Biochemist: The target is the IPT/TIG domain of human Plexin-A2.

Target sequence: PQITEILTVSGPPEGGTRVTIHGVNLGLDFSEIAHHVQVAGVPCTPLPGEYIIAEQIVCEMGHALVGTTSGPVRLCIGECKPEFMTKSHQQYTF

Starting minibinder sequence: SKLERLEKIARRLYREAYRIYREEGSRKEFERVFNEFRKRAKEFEEAVEKHKNSKKERRRVRIIGYAINHIPYIAKLIEEREKAAQ

Backbone model:
């Protein structure tokens, strides 16, 4: 898998921001990524109606702990074997 | 339809390939799946090319394209794992 772009690179620490993740090879079924997306170390809950097979994940940011600043989007596919993990080049900032 | 059948075959082959890899199966176990994939590889590629601009069939084309890209990748991973174990 590979992340090519993330849209909305910032949001409040309270969460709720929708992050759009574009990429290649981002899974075959929603179930393969449903619980496997983090943004700056904070869980980002994928939205099943916005998932486009292989190409797009949209997730909703969870609540960030005090002191969290920035970090990449990280995701993995299926059982999250190391060969099926990826991170963005872009950073997300609280 | 023919495209629907190819999509279902591609999805099944990917699921089998990934399961074998996940369960640390051998190259011998994987070979049955990969041989079936290779027999149909030309059909998969032709179907993707034929329907690549179809908005109506976009989902099926994505699924077949995913299998084309990832089944060979899984085969490479299994081969590399067996070399590392020697």
């Amino acid at each position: 898998p590979q992340i090519t772009e993330i849209l909305t690179v910032s949001g409040p620490p309270e969460g709720g921001t929708r992050v759009t993740i574009h990429g290649v090879n981002l899974g075959l079924d929603f179930s393969e990524i449903a619980h496997h997306v983090q943004v700056a170390g904070v869980p980002c809950t994928p939205l099943p109606g916005e998932y486009i097979i292989a190409e797009q994940i949209v997730c909703e940011m969870g609540h960030a702990l005090v002191g969290t600043t920035s970090g990449p989007v990280r995701l993995c596919i299926g059982e999250c074997k190391p060969e099926f993990m990826t991170k963005s080049h872009q950073q997300y900032t609280f | 339809s023919k495209l629907e059948r190819l999509e279902k075959i591609a999805r099944r082959l990917y699921r089998e390939a990934y399961r074998i890899y996940r369960e640390e199966g051998s190259r011998k176990e994987f070979e049955r799946v990969f041989n079936e994939f290779r027999k149909r590889a030309k059909e998969f590629e032709e179907a993707v090319e034929k329907h690549k601009n179809s908005k109506k069939e976009r989902r099926r084309v994505r699924i077949i394209g995913y299998a084309i890209n990832h089944i060979p990748y899984i085969a490479k991973l299994i081969e590399e794992r067996e070399k590392a174990a020697q």

Structural biologist: Every structure and every effect on binding here comes from computation, not from measurement.

Biochemist: What does the first step, R15Y in the binder's helix 1, do?

Structural biologist: Predicted binding is unchanged and poor. An aromatic ring replaces a flexible, positive side chain, but neither version can be placed reliably on the target, so there are no contacts to compare. The starting sequence remains the best design so far.

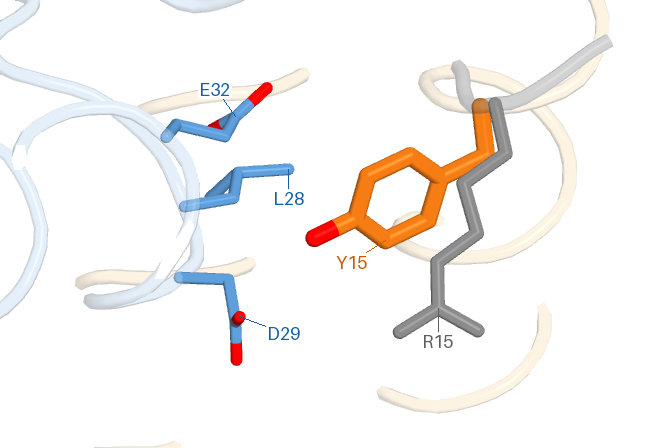
Binder swap R15Y near target L28, D29 and E32, with the old side chain gray, the new one orange and target residues blue. Throughout, dashed lines are the polar contacts of just the one model drawn; the text goes by what most predictions agree on, which may be fewer bonds.

Biochemist: What about R15Y/Y18V, both in helix 1?

Structural biologist: It is predicted to bind just as poorly as the start. The second swap trades a large ring for a small branched side chain one helical turn along. How the binder sits remains uncertain, and neither swap is kept.

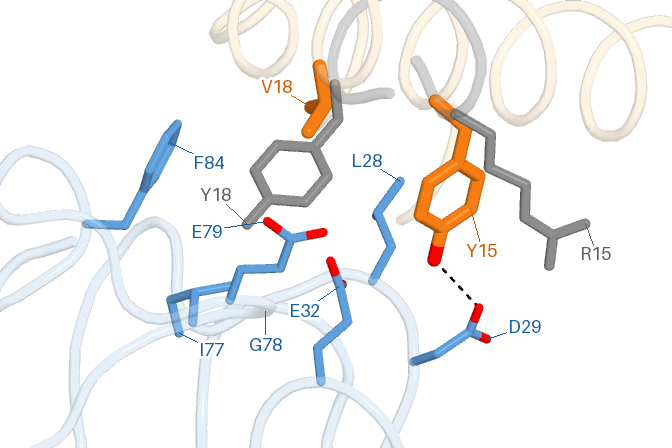
Binder swaps R15Y/Y18V, with target residues including L28, E32, E79 and F84.

Biochemist: And R11K/R62K, in helices 1 and 3?

Structural biologist: Predicted binding stays equally poor. Both lysines preserve the positive charge of the arginines they replace, and no trustworthy arrangement of the complex emerges. The starting sequence stays.

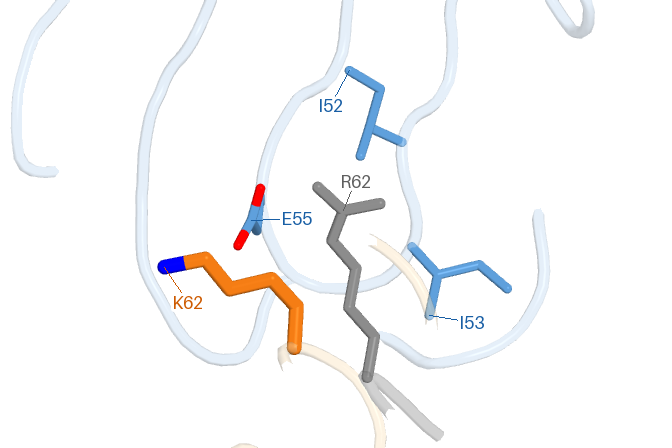
Binder swap R62K beside target I52, I53 and E55.

Biochemist: How does R59I/L77N fare in helix 3?

Structural biologist: It leaves predicted binding as poor as before. One position loses a charge and becomes hydrophobic, while the other turns polar. With no dependable contacts on either side of the comparison, this says little about either site, and both swaps are dropped.

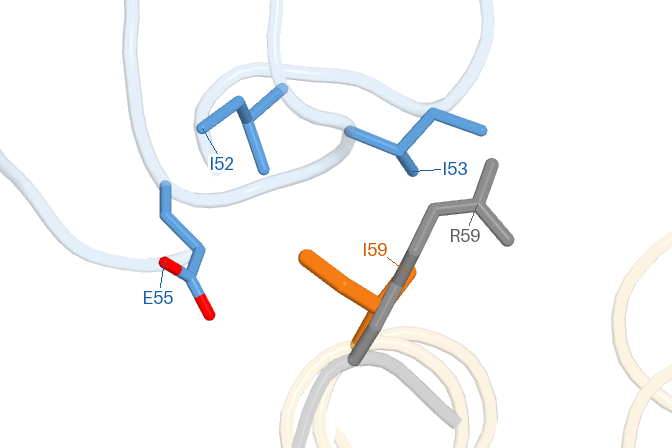
Binder swap R59I near target I52, I53 and E55, with the old binder laid onto the new pose.

Biochemist: What happens with R15Y/Y18R?

Structural biologist: Predicted binding is again unchanged. Arginine and tyrosine exchange places on helix 1, and the binder still has no well-defined position on the target. The start is still the best design so far.

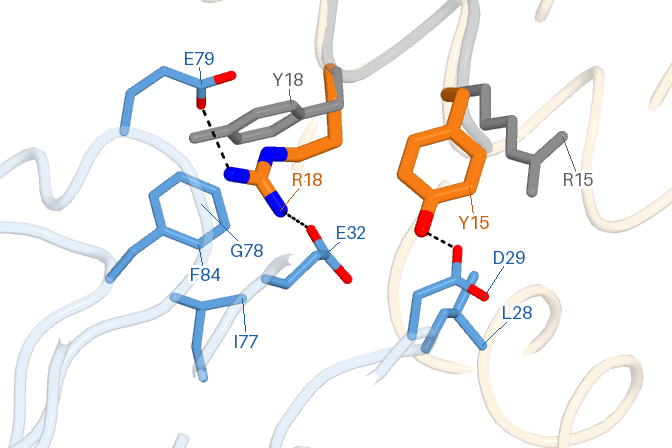
Binder swaps R15Y/Y18R, with target residues including L28, D29, E32 and E79.

Biochemist: And R15Y/I63V, in helices 1 and 3?

Structural biologist: This pair is predicted to stabilize the complex. The binder now has a credible placement, with its Y15 against target L28 and E32, and its V63 against target L28 and I53. Since R15Y alone makes no difference, I63V matters, at least alongside Y15. Valine is one carbon smaller than isoleucine and may fit better by those hydrophobic residues, though I63V is not tested alone. Both swaps are carried forward.

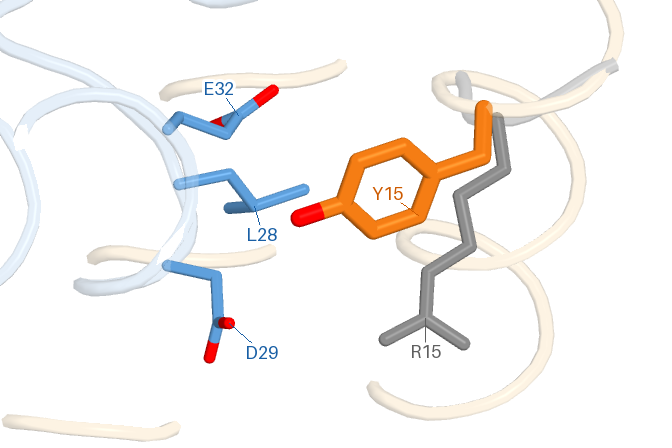
Binder swap R15Y with target L28, D29 and E32.

Biochemist: On that background, what does Y14T do in helix 1?

Structural biologist: Predicted binding is about the same. Binder Y14 rests against target L28, but with the smaller threonine the binder's placement becomes uncertain, so the contacts cannot explain the apparent tolerance. Tyrosine stays.

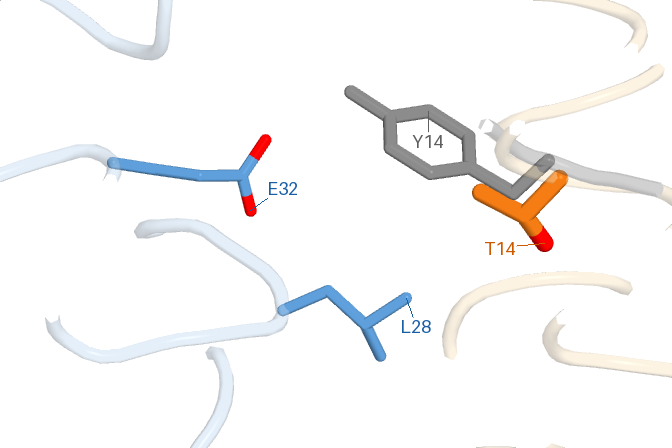
Binder swap Y14T near target L28 and E32.

Biochemist: What comes of Y15M/Y66R?

Structural biologist: That variant is predicted to bind worse than the best design so far. Binder Y15 touches target L28 and E32, while binder Y66, on helix 3, lies across target N25, G27, L28 and A54. The replacements cannot be located with confidence. Broad rings may cover these loops better than flexible chains do, but the loss cannot be assigned to either swap. Both tyrosines remain.

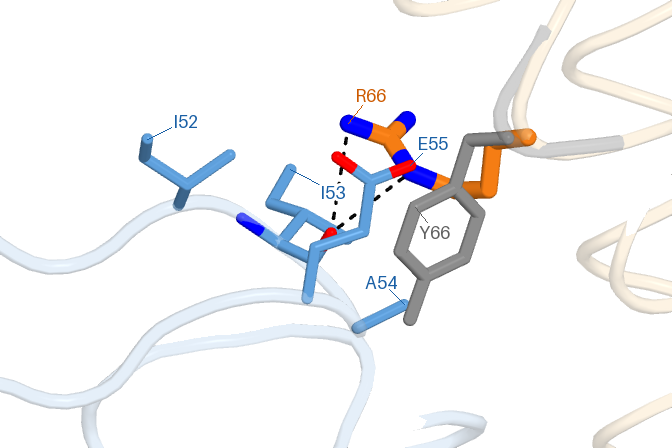
Binder swap Y66R near target I52, I53, A54 and E55, with the old binder laid onto the new pose.

Biochemist: How about R11L by itself?

Structural biologist: It is predicted to destabilize the complex. Binder R11 only grazes target L28 and I53, and the leucine variant has no reliable placement. Such light contacts do not explain the loss. Arginine's positive charge may suit this acidic stretch of the target, which includes D29 and E32. R11 is retained.

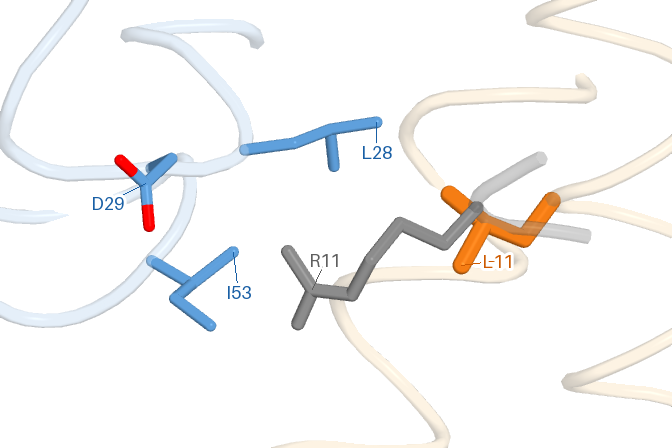
Binder swap R11L with target L28, D29 and I53.

Biochemist: What does Y15K/H70W give?

Structural biologist: Predicted binding is reduced. The binder gives up the Y15 ring that meets target L28 and E32, and its H70, which touches target N25 from helix 3, becomes a much bulkier tryptophan. The new contacts are too uncertain to read. Lost packing, crowding or both could be responsible, and neither swap is kept.

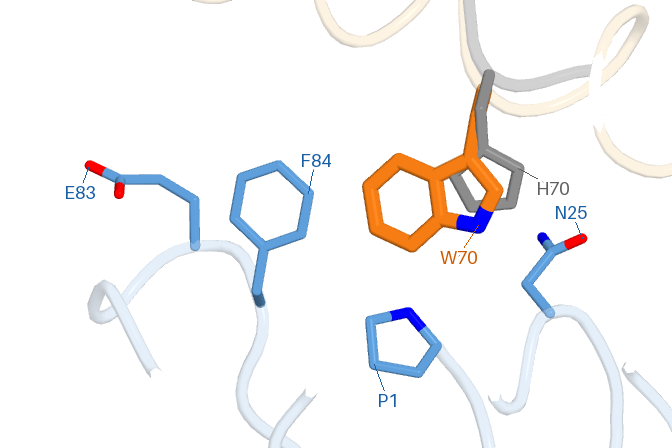
Binder swap H70W among target P1, N25, E83 and F84.

Biochemist: And R11F/L77Y?

Structural biologist: The pair is predicted to bind worse. Beforehand, binder R11 brushes target L28 and I53, and binder L77 sits against target E83 and F84. Afterwards, the arrangement is unresolved. The R11L result makes loss of the arginine a plausible cause, but this step cannot separate the swaps. Both are set aside.

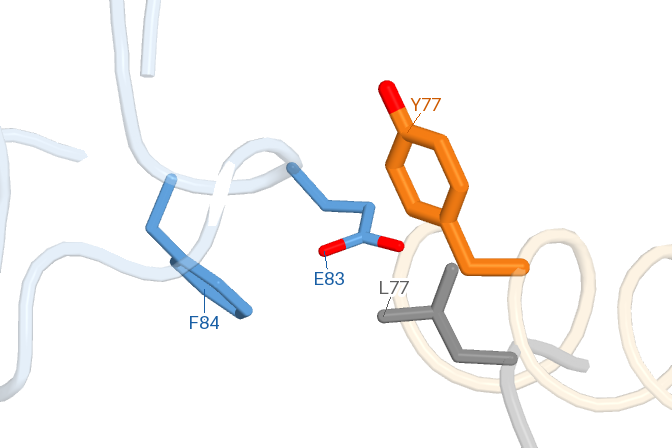
Binder swap L77Y beside target E83 and F84.

Biochemist: What is the effect of H70M?

Structural biologist: Predicted binding is greatly improved. Histidine touches only target N25, whereas methionine keeps that contact and also reaches target F84. A flexible hydrophobic chain can probably settle against that phenyl ring in a way that the rigid rings of histidine and tryptophan cannot.

The modelled interface also shifts elsewhere. Binder R11 gains a salt bridge with target D29, and binder Y15 gains hydrogen bonds to target D29 and E32, while binder V63 loses touch with target I53. The benefit may therefore extend beyond the methionine's own contacts. H70M joins R15Y/I63V in the best design so far.

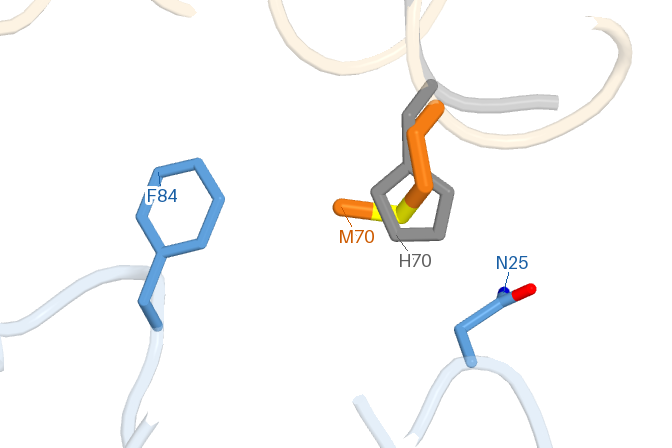
Binder swap H70M with target N25 and F84.

Biochemist: What does L77Y do alone in that design?

Structural biologist: It is predicted to stabilize the complex slightly. Leucine contacts target E83 and F84, and tyrosine keeps only E83, but binder Y21 on helix 1 now meets target E83 as well. A ring with a polar hydroxyl may suit the surroundings of that glutamate a little better. The result also points to R11F as the liability in the earlier pair, although the background now differs. L77Y is carried forward.

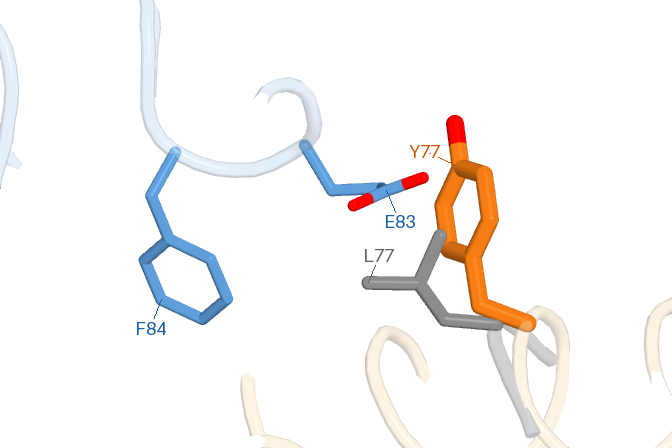
Binder swap L77Y near target E83 and F84.

Biochemist: How does R62L compare?

Structural biologist: Predicted binding is essentially unchanged. Binder R62 lies along target I52, I53 and E55, forming a salt bridge with E55. Leucine keeps the packing against I53 and E55 but has no charge to pair. Binder R58, one turn away, takes up a salt bridge with target E55, which may compensate. The best design so far keeps R62.

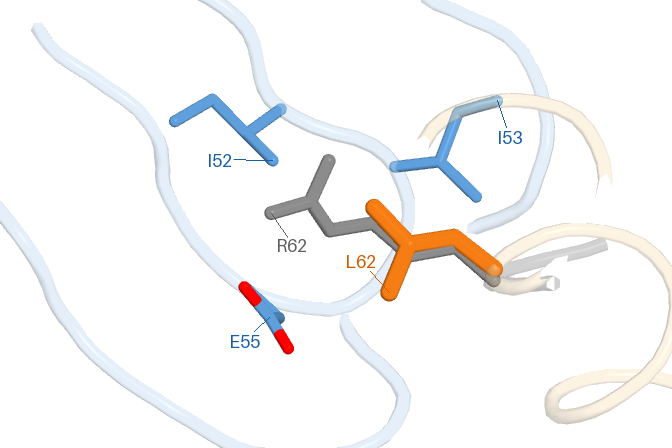
Binder swap R62L beside target I52, I53 and E55.

Biochemist: And V63D?

Structural biologist: It is predicted to bind far worse. Aspartate still touches target L28, as valine does, but holding a charged group against a hydrophobic side chain probably costs it favorable contact with water. Binder Y15 also loses its packing and hydrogen bond with target E32, and binder Y18 loses a hydrogen bond to target E79. A new contact between binder Y73 and target P1 does not make up the difference, so valine stays.

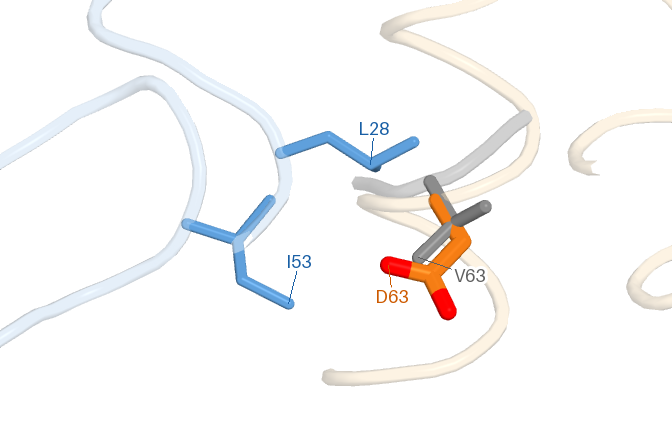
Binder swap V63D with target L28 and I53.

Biochemist: Which design is best overall?

Structural biologist: The one carrying R15Y/I63V/H70M/L77Y. It is predicted to bind far better than the start, and its interface is modelled with confidence.

Final sequence: SKLERLEKIARRLYYEAYRIYREEGSRKEFERVFNEFRKRAKEFEEAVEKHKNSKKERRRVRVIGYAINMIPYIAKYIEEREKAAQ

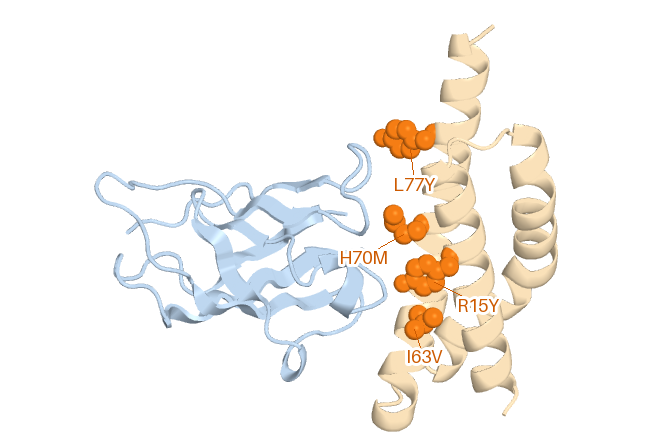
The whole final complex, with the target pale blue, the binder pale orange and the side chains that differ from the start as orange spheres.

Biochemist: What does this target want from a binder?

Structural biologist: The predictions favor covering two hydrophobic loop residues, target L28 and F84, with helices 1 and 3 while offering polar partners to their neighbors. Around target L28, that means a small hydrophobic valine at binder position 63, with tyrosines at 15 and 66, though the evidence for those rings comes from contacts and paired swaps. Between target N25 and F84, methionine at binder position 70 gives the clearest gain from a single swap. Tyrosine at binder position 77 adds a little beside target E83.

Binder Y18, Y21 and I74 also lie against target F84, and binder Y21 and Y73 hydrogen-bond to target E83, but no swap isolates their contributions. Binder R11, R22 and R62 pair with target D29, E79 and E55, respectively. Leucine is tolerated at binder position 62, as is threonine at 14, with more doubt about the structure.

The predictions disfavor aspartate at binder position 63 most sharply, and also disfavor the larger isoleucine there and a hydrophobic replacement for binder R11. More tentatively, they argue against tryptophan at binder position 70 and against removing the rings at 15 and 66.